The target was a Fic family protein from Rothia: MSSAHISVDTALAIHQLLINRFGGSAGVRDLDTLEGILQSPYQTFGGEELYPHIVDKAVHLCVEVIRQHPFVDGNKRVAVALLGALLECHGFYLVDDSTHLYNKVIGLVTHVCSIEEFTQYVHSHLTSSLE

The starting binder was this nanobody, numbered sequentially along its chain: QLQLVESGGGLVQAGGSLRLSCTASGFLFIMGWFRQGPGKEREFVASIRYFSDRTYYADSVKGRFTISRDNAKNTLYLQMNSLKSEDTAVYYCATSVNVLLLGLREEEADYWGKGTRVTVSS

This is the structural model for those sequences.
Amino acid sequence: MSSAHISVDTALAIHQLLINRFGGSAGVRDLDTLEGILQSPYQTFGGEELYPHIVDKAVHLCVEVIRQHPFVDGNKRVAVALLGALLECHGFYLVDDSTHLYNKVIGLVTHVCSIEEFTQYVHSHLTSSLE
Amino acid sequence: QLQLVESGGGLVQAGGSLRLSCTASGFLFIMGWFRQGPGKEREFVASIRYFSDRTYYADSVKGRFTISRDNAKNTLYLQMNSLKSEDTAVYYCATSVNVLLLGLREEEADYWGKGTRVTVSS
Repeated sequence: MSSAHISVDTALAIHQLLINRFGGSAGVRDLDTLEGILQSPYQTFGGEELYPHIVDKAVHLCVEVIRQHPFVDGNKRVAVALLGALLECHGFYLVDDSTHLYNKVIGLVTHVCSIEEFTQYVHSHLTSSLE
Repeated sequence: QLQLVESGGGLVQAGGSLRLSCTASGFLFIMGWFRQGPGKEREFVASIRYFSDRTYYADSVKGRFTISRDNAKNTLYLQMNSLKSEDTAVYYCATSVNVLLLGLREEEADYWGKGTRVTVSS
């Protein structure tokens, strides 16, 4: 299926798999909030997209999950998973060491890393190569 | 709890074909097949990405095996053609929640099925 959006059902499935793998409490804190988060990368103002590039959309999606906590647990892991999923839907794959990625996400959460810095990090760690 | 259930194994003559299926409650990022032959270590066979159509094959099966998926049915397939006696093995379905980089390695698989036996007679 070709899609520019990650559906609510897909996000819920990702969350369930991550909770099953890494632990934590299951559940969605607010389903309407989750739906809004998944639509928010495609918001427009004055007829123009607020996040025109796919990396900007994917970073925004990640940031909003972290900020709004739509799930009971596992919001950071889901945020990273949704970032990767949206990029992959458009043919891009993250390439990094898992410790370095985790540290970048912690930096974003603690405001040590700005959204702009995180966006540049993502740009520098993408591949579209079919290896 | 995620469950992976393989089916489609059996006895087949060399040169023949067989289609394996793996049904699951869900897959994430990458899913694939491993196999373990008699007296051998378990080895990678093929994998496919969930959010794209990128596939990977072990050299020993390239051109003979085709991996595919049906996300609506949560089903992974392995079409095996031109089977050889060395393809005799228990075939395992696996998936990983790891968002990083491309292939499915045995140590990175998070969920495994119980396997389905394939026997290729000469």

Every structure and binding outcome described here was predicted by computer rather than measured.

The first mutant carried Y111I and was predicted to underperform the starting binder, which remained the baseline. Tyr111 had rested against the target's Arg21 and hydrogen-bonded to its backbone, while isoleucine made no lasting contact. The shorter side chain probably could not reach as far, though contacts also shifted elsewhere.

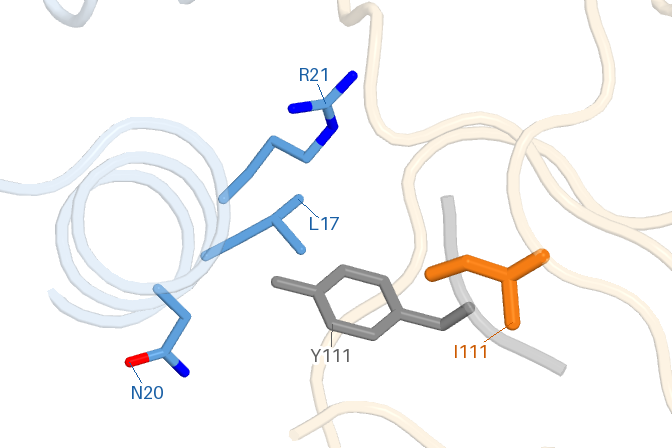
Y111I near the target's Leu17, Asn20 and Arg21, with the old side chain in gray, the new one in orange and target residues in blue. In every panel, a dashed line is a polar contact in that particular model; some don't hold up in repeat predictions, and the text doesn't count them.

The R49H and S52V double mutant was dropped, with far worse predicted binding. Arg49 had formed a salt bridge with the target's Glu88, and Ser52 had hydrogen-bonded to both Glu88 and the target's Tyr93. The mutant could not be placed reliably. Histidine is mostly uncharged and valine has no hydroxyl, so either could have been responsible.

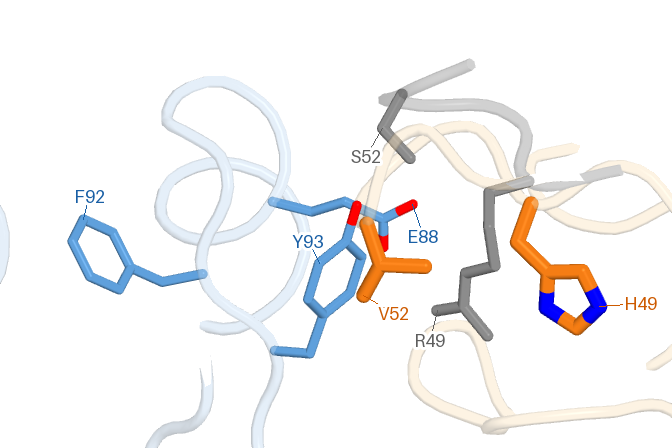
R49H and S52V laid onto the baseline's pose, beside the target's Glu88, Phe92 and Tyr93.

Following L28I, the modelled complex showed essentially unchanged binding, and the baseline stayed. The binder's residues 28 and 2 lost contact with the target's Leu17, and its Tyr111 lost the backbone hydrogen bond. Meanwhile its Phe27 and Phe29 picked up the target's Ile14 and Leu17, respectively, which may have compensated.

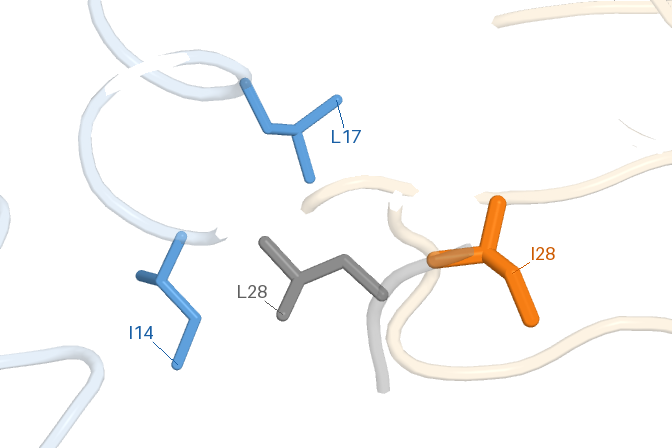
L28I beside the target's Ile14 and Leu17.

Computationally, the R49K mutant bound better than the baseline and took its place. Like arginine, lysine lay against the target's Glu88 and formed a salt bridge with it. Among other shifts, the binder's Phe27 and Phe29 gained contacts with the target's Ile14 and Leu17. Those had also appeared with L28I, so the contacts did not fully explain the gain.

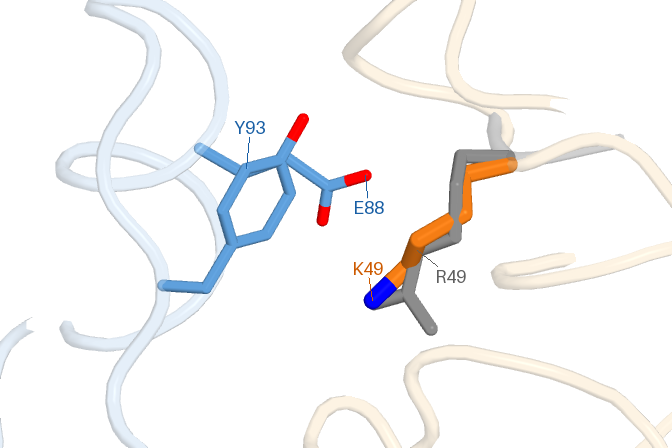
R49K with the target's Glu88 and Tyr93.

The consequence of adding F29P and S52I was sharply weakened predicted binding. Phe29 had covered the target's hydrophobic Ile14, Leu17 and Ala81, while Ser52 had supplied hydrogen bonds to the target's Glu88 and Tyr93. No dependable pose emerged. Proline removes the aromatic ring and restricts the backbone, and isoleucine removes the hydroxyl, but their effects could not be separated.

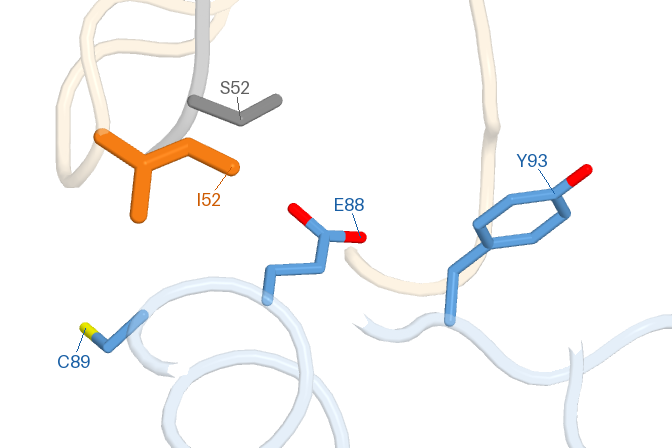
S52I among the target's Glu88, Cys89 and Tyr93.

The binder carrying D110Q fell far short of the baseline in predicted binding. Asp110 had made a salt bridge with the target's Arg21. Glutamine still touched that arginine, but its neutral amide could not form the bridge, suggesting that the negative charge mattered.

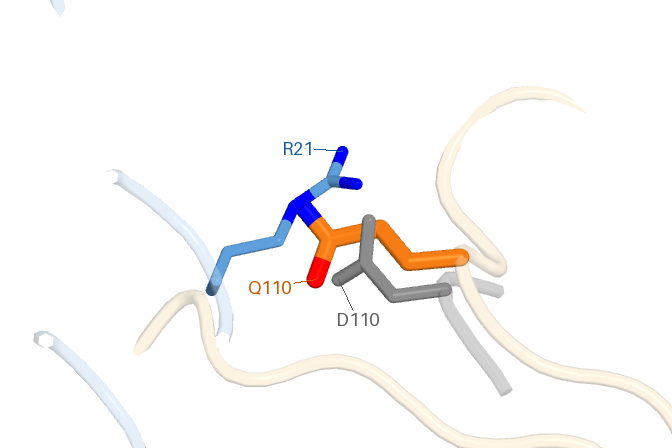
D110Q next to the target's Arg21.

The D110I mutant was discarded, as it was expected to bind far worse. Isoleucine leaned on the target's Arg21 with no charge to offer it, and the binder's Ser52 lost a hydrogen bond to the target's Glu88. Nonpolar contact seemed a poor substitute for the salt bridge.

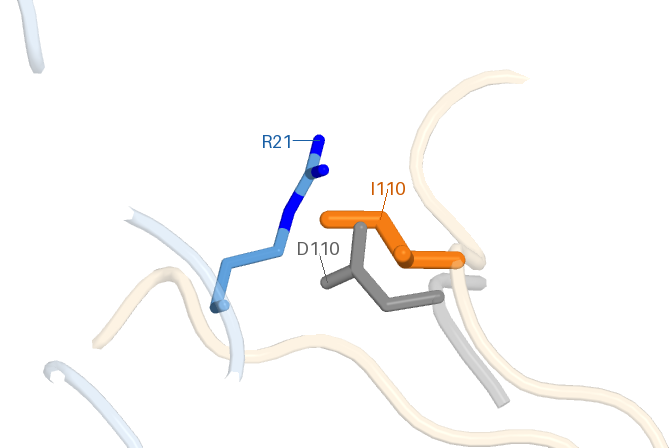
D110I next to the target's Arg21.

After F27N and Y111H were introduced together, the modelled complex showed severely impaired binding. Phe27 had sat against the target's Ala13 and Ile14, and Tyr111 against Arg21 on the same helical stretch. The mutant's position on the target was uncertain. Both replacements were smaller and more polar, which plausibly cost packing, though neither could be blamed alone.

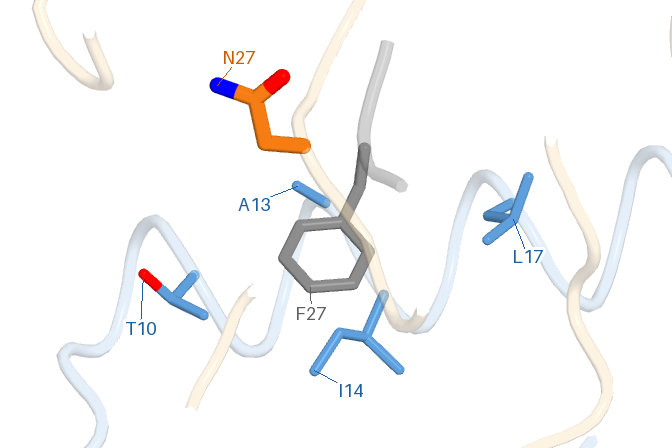
F27N laid onto the baseline's pose, with the target's Thr10, Ala13, Ile14 and Leu17.

In the calculations, the K49D mutant bound much less favorably than the baseline. Lys49 had paired with the target's Glu88, and with aspartate there the binder found no convincing pose. Reversing the charge probably turned an attraction into a repulsion between two carboxylates.

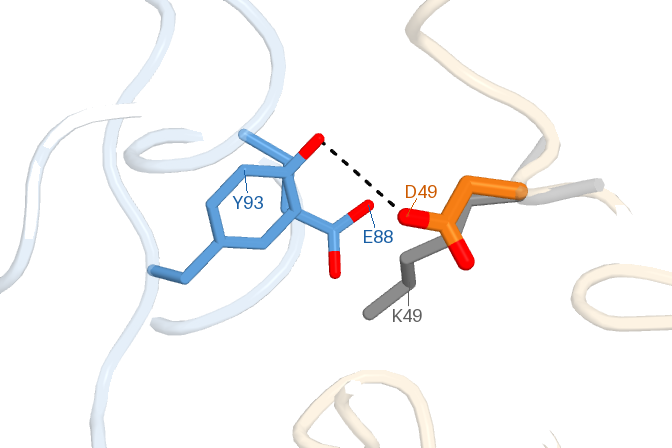
K49D with the target's Glu88 and Tyr93.

S52D resulted in greatly weakened predicted binding. Serine's small hydroxyl had hydrogen-bonded to the target's Glu88 and Tyr93, whereas the mutant gave no trustworthy arrangement. Aspartate likely brought negative charge too near Glu88 while removing a hydrogen-bond donor, something the valine and isoleucine side chains had also lacked.

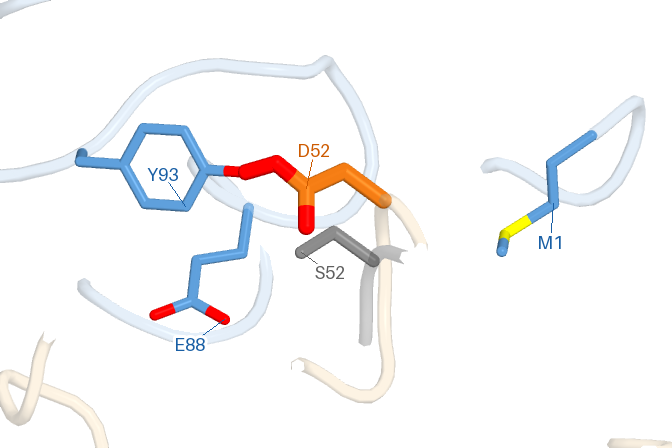
S52D with the target's Met1, Glu88 and Tyr93.

The binder carrying R54K and G103E was predicted to outperform the baseline, and both mutations were carried forward alongside R49K. Lys54 lay against the target's Tyr93 just as arginine had, and position 103 made no consistent contact as either glycine or glutamate. The contacts revealed neither why the pair helped nor which mutation deserved credit.

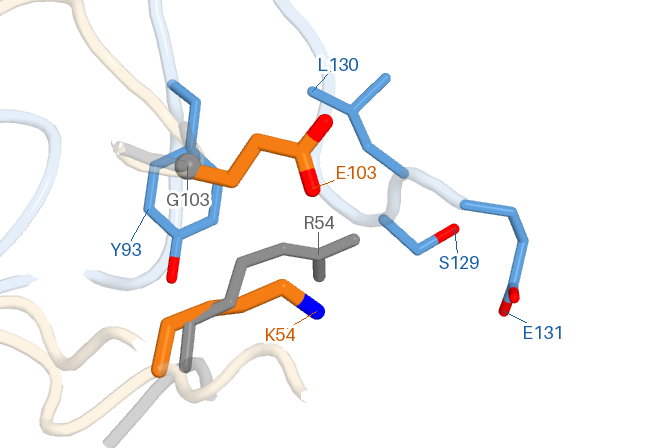
R54K and G103E, with the target's Tyr93, Ser129, Leu130 and Glu131.

The D110E mutant brought no real gain or loss in predicted binding, so aspartate stayed. Glutamate preserved the salt bridge to the target's Arg21, although the binder's Lys54 slipped off the target's Tyr93. Set beside glutamine and isoleucine, this suggested that charge counted for more than exact length at position 110.

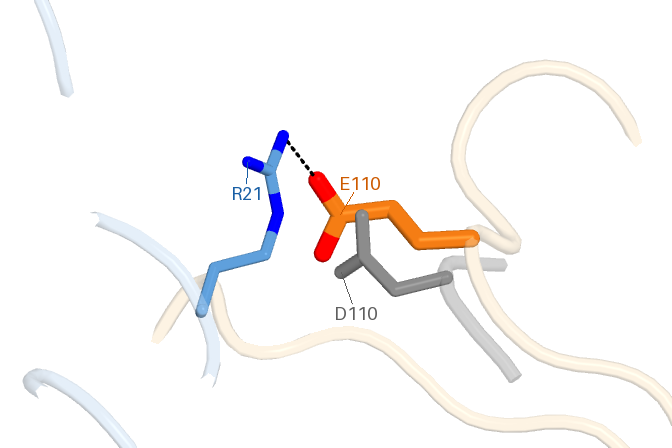
D110E next to the target's Arg21.

Following L28S, the complex showed improved predicted binding, and this mutant became the baseline. Leu28 had by then no stable contact with the target, and serine only grazed the target's Leu17. The binder's neighboring Phe27 traded the target's Thr10 for Leu17. A small polar residue may have helped the loop settle against that helix in a way that leucine and isoleucine did not.

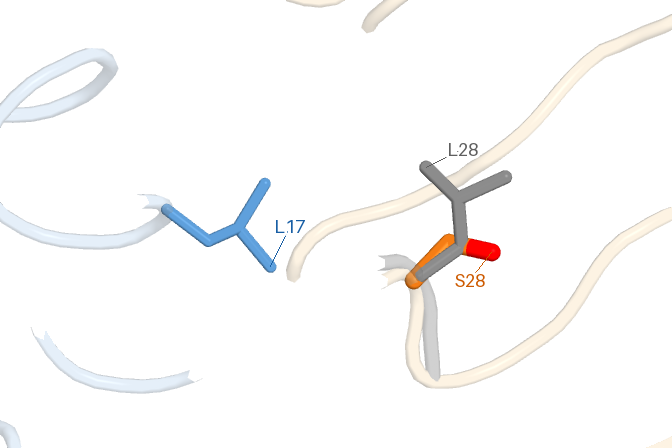
L28S beside the target's Leu17.

Computationally, the K49S mutant bound far less well than the baseline. Serine made hydrogen bonds to the target's Glu88 and Tyr93, but the salt bridge to Glu88 was gone, and the binder's Phe29 lost touch with the target's Ala81. Neutral hydrogen bonds apparently could not stand in for a positive charge.

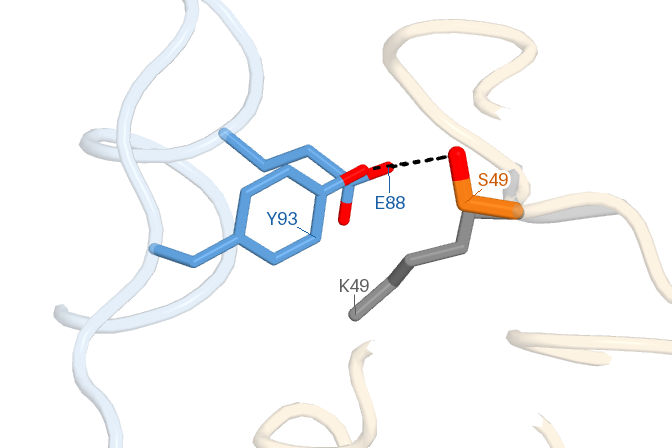
K49S with the target's Glu88 and Tyr93.

The predicted consequence of K54L was preserved binding, which left the baseline in place. Lysine had only brushed the target's Tyr93, while leucine nestled against both Tyr93 and the target's Leu130. The binder's Asn98 also gained a hydrogen bond to the target's Ser98, yet the extra contacts brought no clear advantage.

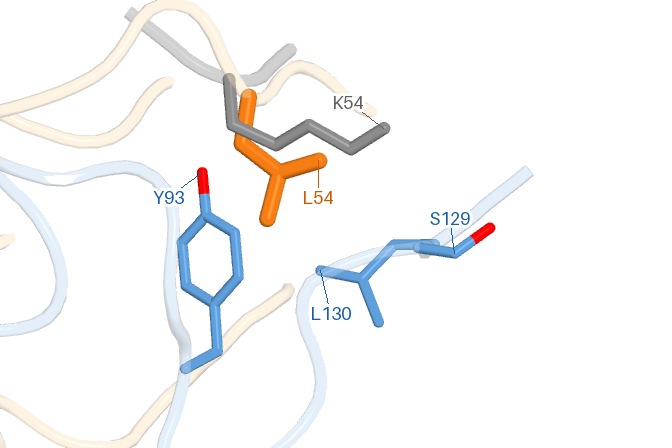
K54L with the target's Tyr93, Ser129 and Leu130.

The best design overall combined L28S, R49K, R54K and G103E, and was predicted to bind far better than the starting nanobody, with a confidently modelled interface. Its sequence was: QLQLVESGGGLVQAGGSLRLSCTASGFSFIMGWFRQGPGKEREFVASIKYFSDKTYYADSVKGRFTISRDNAKNTLYLQMNSLKSEDTAVYYCATSVNVLLLELREEEADYWGKGTRVTVSS

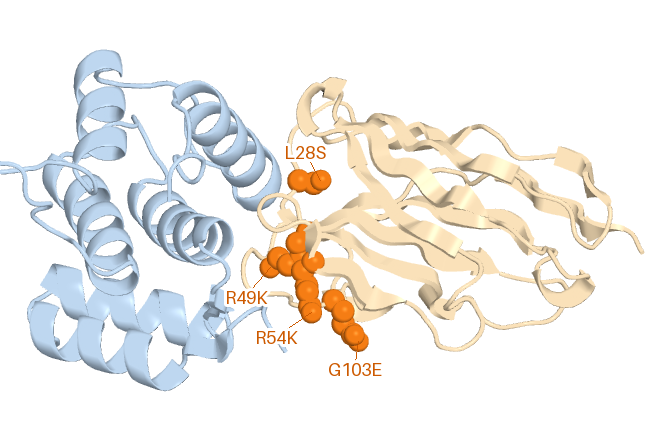
The whole final complex, with the target in pale blue, the binder in pale orange and the side chains that differ from the start as orange spheres.

Taken together, the predictions favored a binder that met two charged residues on the target's helices with opposite charges. The target's Glu88 called for a positive side chain at binder position 49, with lysine ahead of arginine. The target's Arg21 called for a negative one at position 110, where aspartate and glutamate did about equally well. Beside the first salt bridge, the models favored a small hydrogen-bond donor, the binder's Ser52, linking the target's Glu88 and Tyr93.

Around these polar anchors, the favored design offered hydrophobic side chains. Its Phe27 and Phe29 covered the target's Ile14 and Leu17, and its Phe51 lay against the target's Thr10, Ala85, Glu88 and Cys89. Along the binder's long third loop, Val97 met the target's Leu17, Arg21 and Phe22, Val99 its Ala81, Gly84 and Ala85, Leu100 its Leu94, Ser98 and Leu101, and Leu102 its Tyr93. None of these binder residues was mutated alone, so the case for them rested mainly on modelled contacts.

At the edges, the predictions preferred serine to a bulky hydrophobic residue at binder position 28, accepted lysine or leucine at 54, and favored tyrosine over isoleucine at 111, even though Tyr111 was not among the final contacts. They weighed most heavily against removing the charge at 49 or 110, placing an acidic residue at 49 or 52 near the target's Glu88, and the paired mutations that took away the binder's Phe27, Phe29 or Ser52.